# Substitutions in a minibinder against an archaeal phospholipid-binding protein

The target was an archaeal phospholipid-binding protein of the PBP family.

Target sequence: MKLSSPAFDDGDPIPEKHGYDFDNVSPPLAVEDVPDDAVSLALVVDDPDAKKPAGKVWNHWTVWNVDPATGEIAEGTTPTGATEGRNSYGNSGYGGPKPPDREHTYRFHLYALDTELALDRGSTTAELQEAMAEHVLAEAELRGTFEPR

Starting minibinder: QKYELDPKGLTEKEKEITKKGYELLDKFIEALENGEDDGSDEEQSEAFEKEVDAFFAEAVKENPELKENPEMLAFLRYNMYNIYFRFKHQ

Every structure and binding effect described here was computed rather than measured.

Step 1. K8Q replaced the binder's Lys8, a loop residue with no lasting contact with the target. Predicted binding was essentially unchanged, and the starting design remained the running best. Gln8 made no lasting contact either, which probably explains why losing the charge mattered so little.

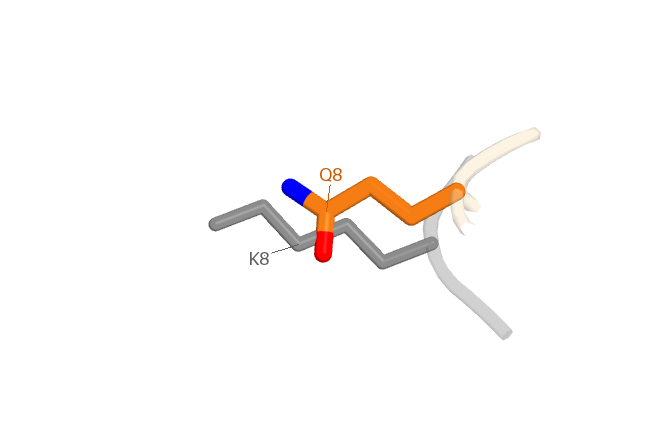
K8Q, with the old side chain gray and the new one orange; target residues, blue in close-ups, are too distant to appear here. Dashes in these pictures mark polar contacts in a single prediction; some don't hold up in repeat predictions, and the text doesn't count them.

Step 2. Y78F removed the hydroxyl from Tyr78 in binder helix 4. This tyrosine lay against target Pro100 and hydrogen-bonded to the backbones of Pro53 and Lys98. The substitution was predicted to leave binding about the same and was not kept. Phe78 retained the backbone-to-backbone bond with Pro53 and rested against target Trp58, Tyr89 and Lys98, suggesting that the hydroxyl was dispensable.

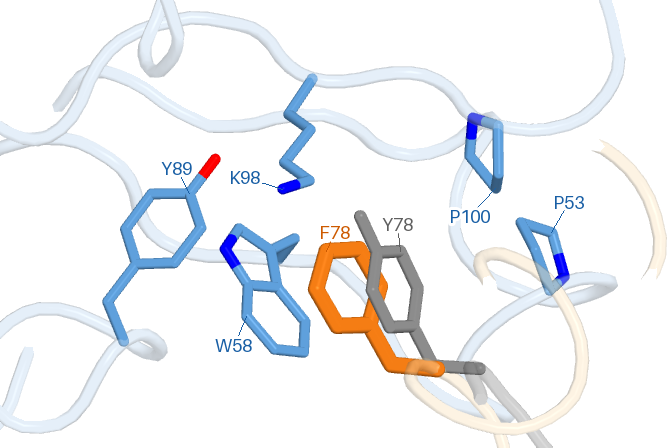
Y78F among target Pro53, Trp58, Tyr89, Lys98 and Pro100.

Step 3. Y81M put a flexible chain in place of the binder ring that covered target Lys52, Pro53 and Pro100. It was predicted to diminish binding and was dropped. The variant could not be placed reliably on the target. Aromatic rings stack well on prolines, and methionine may have been a poor replacement for that flat surface.

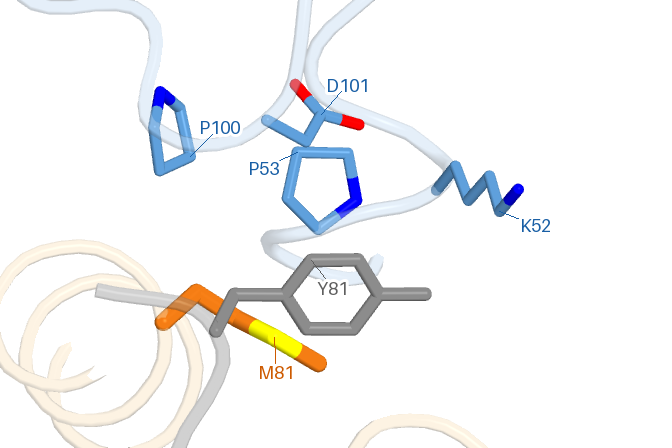
Y81M beside target Lys52, Pro53, Pro100 and Asp101.

Step 4. R77K and Y78H changed neighboring binder residues. Arg77 had hydrogen-bonded to the backbone of target Lys52 and leaned on Pro53 and Ala54, while Tyr78 spanned Pro53, Lys98 and Pro100. Together they diminished predicted binding, so the starting design stood. No dependable bound arrangement emerged. Both new side chains were smaller and may have covered the target less well, but their effects could not be separated.

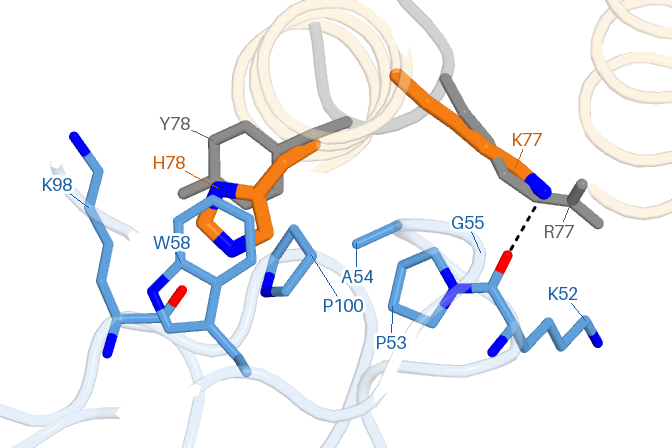
R77K and Y78H with target Lys52 to Gly55, Trp58, Lys98 and Pro100.

Step 5. H89R altered the end of binder helix 4, where His89 had no persistent target partner. This was predicted to boost binding greatly, and the variant became the running best. Arg89 hydrogen-bonded to the backbone of target Pro100 and lay against Pro148. Its length probably carried a hydrogen-bond donor to a carbonyl beyond the reach of histidine.

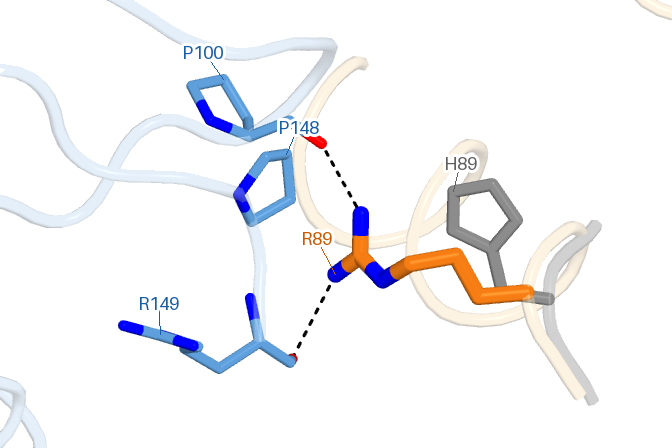
H89R near target Pro100, Pro148 and Arg149.

Step 6. Y81L and F85K replaced two binder rings that both touched target Pro100 and Asp101, with Tyr81 also meeting Lys52 and Pro53. Predicted binding diminished sharply, and the pair was discarded. With no trustworthy model of the complex, the loss of aromatic cover over the prolines was only a plausible cause.

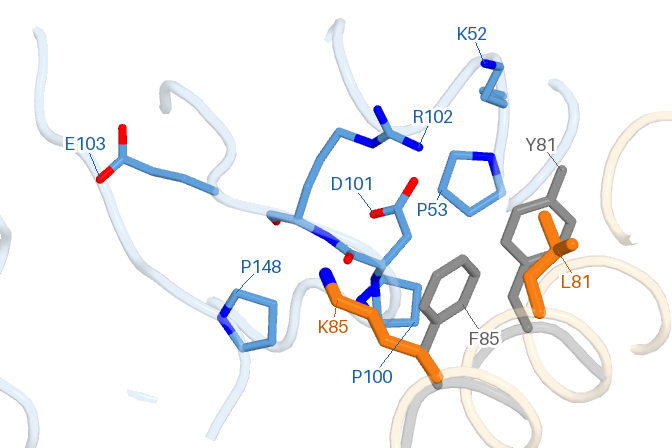
Y81L and F85K, laid onto the earlier design's pose, near target Lys52, Pro53, Pro100 and Asp101.

Step 7. K8Q was tried again, now alongside Arg89, with binder Lys8 still making no regular target contact. Binding was predicted to stay much as it was, and the running best kept its lysine. As before, Gln8 found no steady partner.

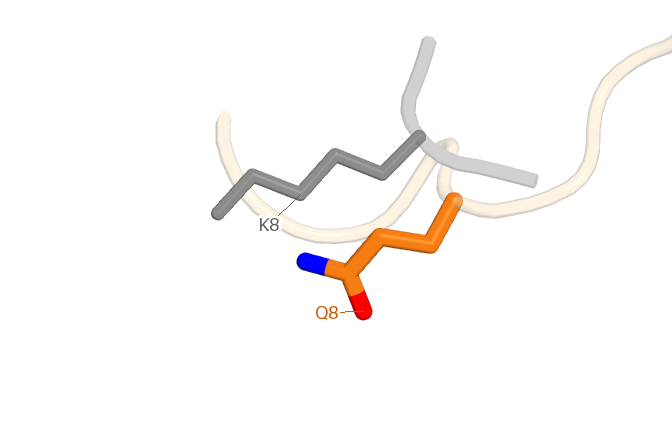
K8Q, with the old binder laid onto the new pose and no target residue near enough to draw.

Step 8. Y81L was paired with R89D. Binder Tyr81 had contacted target Lys52, Pro53, Pro100 and Asp101, and Arg89 had reached the Pro100 backbone and Pro148. The combination was predicted to diminish binding severely and was set aside. Its placement was uncertain, but leucine lacks a stacking ring and aspartate cannot donate a hydrogen bond to a carbonyl, so either could have contributed.

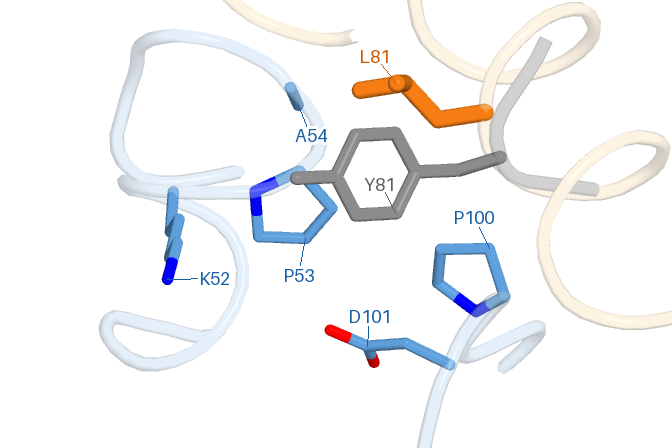
Y81L with target Lys52, Pro53, Ala54, Pro100 and Asp101.

Step 9. D6Y and R86D changed a loop and helix 4. The binder's Asp6 had no stable target contact, while its Arg86 formed a salt bridge with target Asp21 but sat near the similarly charged Lys98. A large boost in binding was predicted, and both were carried forward. Tyr6 and binder Pro7 now rested on target Gly90, and Asp86 only grazed Lys98. Elsewhere, binder Ala74 gained contact with target Ala54 and Lys8 approached the target's own Arg86, while binder Arg77 lost its bond to Lys52 and Tyr81 left Lys52 and Asp101. New loop packing, relief of repulsion near Lys98, or both may have outweighed the losses.

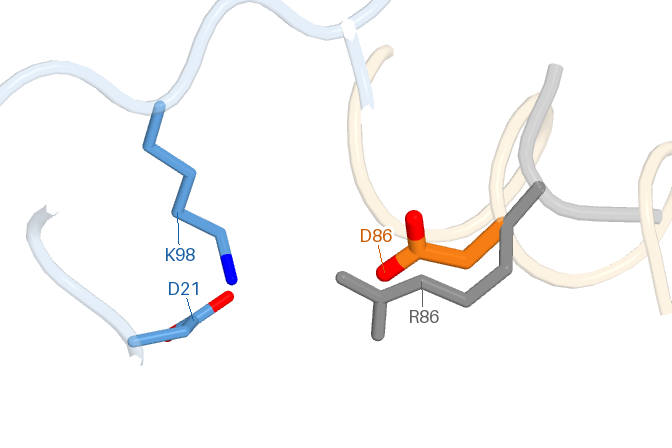
R86D with target Asp21 and Lys98.

Step 10. F85Y added a hydroxyl to the binder ring lying on target Pro100 and Asp101. It made no appreciable difference to predicted binding, so Phe85 stayed. Tyr85 touched the same residues, suggesting that the shared ring did the work.

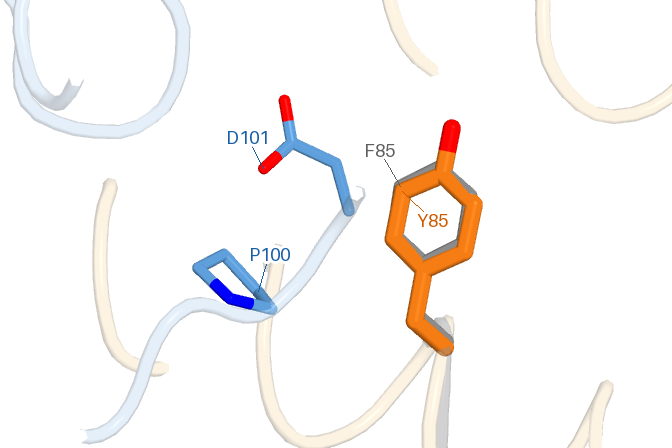
F85Y beside target Pro100 and Asp101.

Step 11. P7K came with E71D. Binder Pro7 had sat against target Gly90, and Glu71 had formed a salt bridge with target Lys56 and a hydrogen bond with Ser88. The pair was predicted to diminish binding greatly and was rejected. Lys7 had no lasting contact, binder Lys8 no longer lay near target Arg86, and the shorter Asp71 kept only the salt bridge. Removing proline may have loosened the loop, though the lost Ser88 bond could also have mattered.

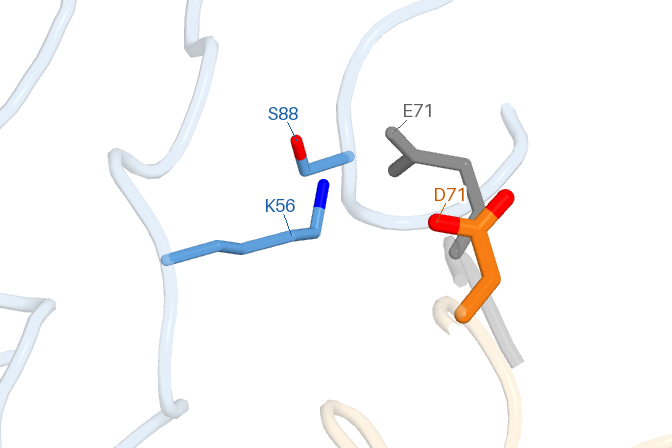
E71D with target Lys56 and Ser88.

Step 12. P7L and R89L replaced the binder proline on target Gly90 and the arginine bonded to the backbone of target Pro100. Predicted binding fell steeply, and neither was kept. Leu7 made no steady contact, and Leu89 merely brushed target Arg149. Binder Ala74 and Asn82 also lost their packing on Ala54 and Pro100, respectively. Leucine offers neither proline's rigidity nor arginine's side-chain donors, so both sites may have suffered.

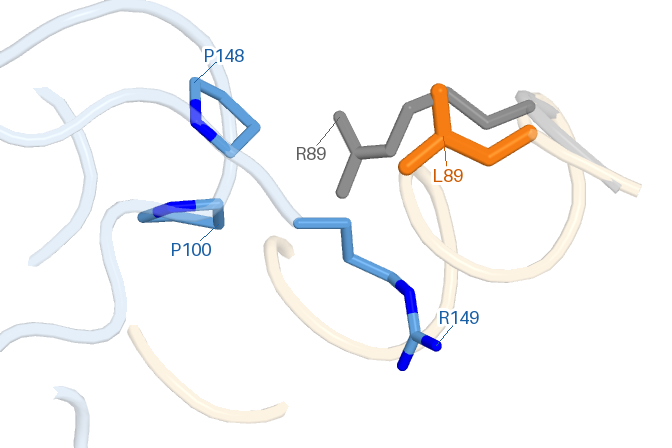
R89L near target Pro100, Pro148 and Arg149.

Step 13. N82Q lengthened binder Asn82, which hydrogen-bonded to the backbone of target Lys98 and nestled against Lys98 and Pro100. The substitution was predicted to diminish binding, leaving the running best in place. Gln82 made the same contacts, although binder Tyr78 lost touch with target Tyr89. The extra length may have disturbed nearby packing, but the contacts gave no clear explanation.

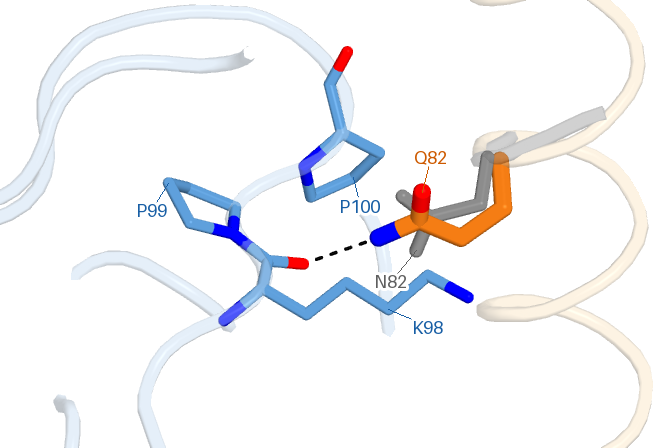
N82Q alongside target Lys98, Pro99 and Pro100.

Step 14. K8Q was combined with F75W. By now binder Lys8 lay near the positive charge of target Arg86, and Phe75 touched target Tyr89. The pair was predicted to boost binding and gave a new running best. Gln8 lay against target Arg86 and hydrogen-bonded to the Gly90 backbone, while Trp75 reached both Trp58 and Tyr89. Reduced repulsion and broader aromatic contact were both plausible reasons, and this step did not separate them.

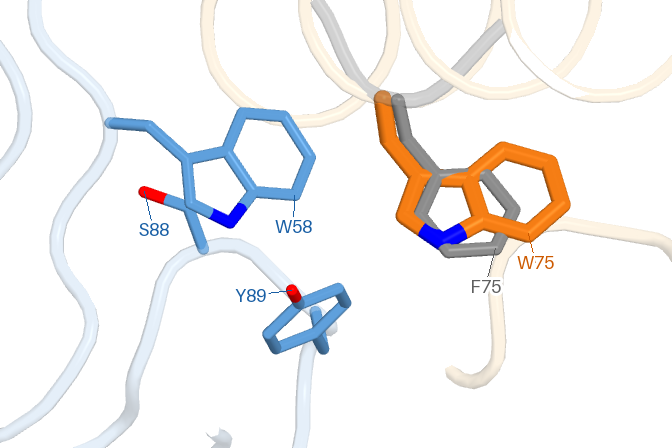
F75W with target Trp58, Ser88 and Tyr89.

Step 15. A74S and R89M changed binder Ala74, which sat against target Ala54 and Lys56, and Arg89, still bonded to the Pro100 backbone. Diminished binding was predicted, and the variant was dropped. Ser74 kept the Lys56 contact and hydrogen-bonded to the Ala54 backbone, but Met89 had no regular partner. The new bond may not have repaid the loss of arginine's, or serine may have carried its own cost.

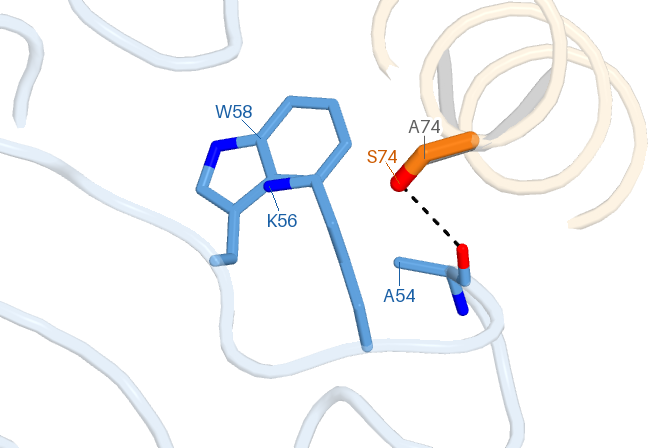
A74S near target Ala54, Lys56 and Trp58.

Step 16. Q8R returned a positive charge to the binder loop, where Gln8 touched target Arg86 and bonded to the Gly90 backbone. Predicted binding held roughly level, and Gln8 was retained. Arg8 lost both interactions and sat near the like charge of target Arg86. That tolerance hinted, without proving it, that Trp75 had mattered more in step 14.

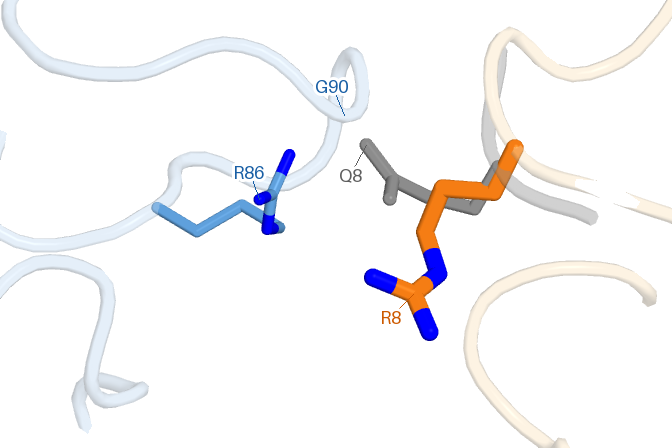
Q8R with target Arg86 and Gly90.

Step 17. Y78L replaced the binder ring that now contacted target Pro53, Ala54, Trp58 and Pro100 and hydrogen-bonded to the Lys98 backbone. It was predicted to diminish binding and was not adopted. Leu78 kept the backbone bond to Pro53 and most of the packing, but lost Lys98 and Pro100. Binder Pro7 and Gln8 lost their Gly90 contacts and Ala74 left Ala54, while gains included a salt bridge from binder Glu49 to target Arg102. Because phenylalanine had been tolerated without the Lys98 bond, the missing ring was the likelier cause.

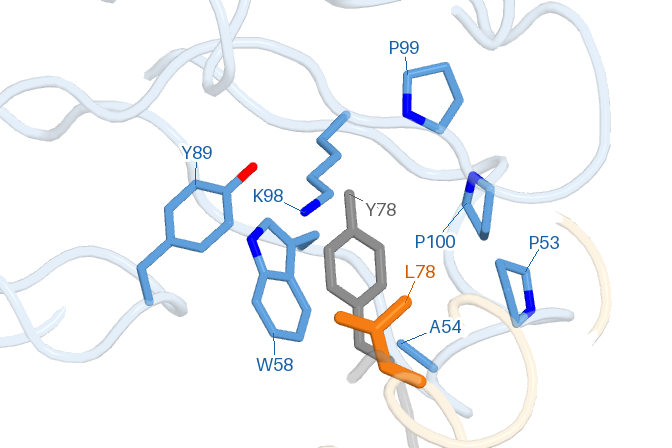
Y78L among target Pro53, Ala54, Trp58, Tyr89, Lys98 and Pro100.

The best design overall came from step 14 and carried D6Y, K8Q, F75W, R86D and H89R. It was predicted to bind far better than the starting design, with a confidently modelled interface.

Final sequence: QKYELYPQGLTEKEKEITKKGYELLDKFIEALENGEDDGSDEEQSEAFEKEVDAFFAEAVKENPELKENPEMLAWLRYNMYNIYFDFKRQ

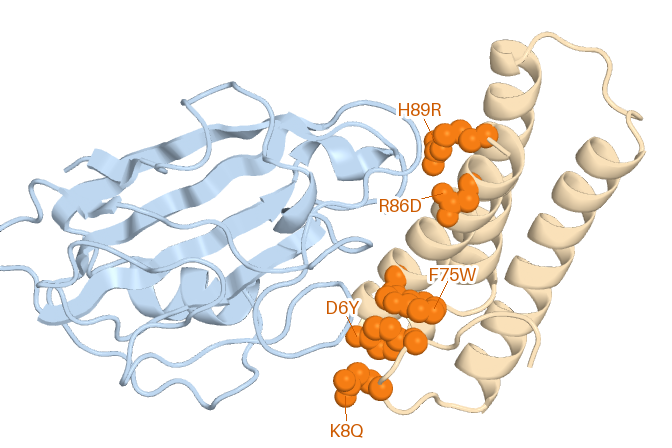
The final complex, with the target pale blue, the binder pale orange and side chains that differ from the start as orange spheres.

For this target, the predictions favored a helix that laid aromatic rings across the loops bearing Pro53 and Pro100. Binder positions 78 and 85 accepted either tyrosine or phenylalanine, and position 81 did best with tyrosine. Asparagine was preferred to glutamine at 82, and arginine at 89, reaching the target's Pro100 backbone, gave the clearest gain from a single substitution.

Other preferences rested on paired substitutions and were less certain. On the binder, they were Trp75 against target Trp58 and Tyr89, Glu71 opposite Lys56, a small Ala74 and a long Arg77 by Ala54, and Pro7 on Gly90. Tyr6 together with Asp86 was also favored, while binder position 8 was tolerant. The predictions argued against trading the central rings for non-aromatic side chains, lengthening Asn82, or using combinations that removed the binder's Pro7 or Arg89.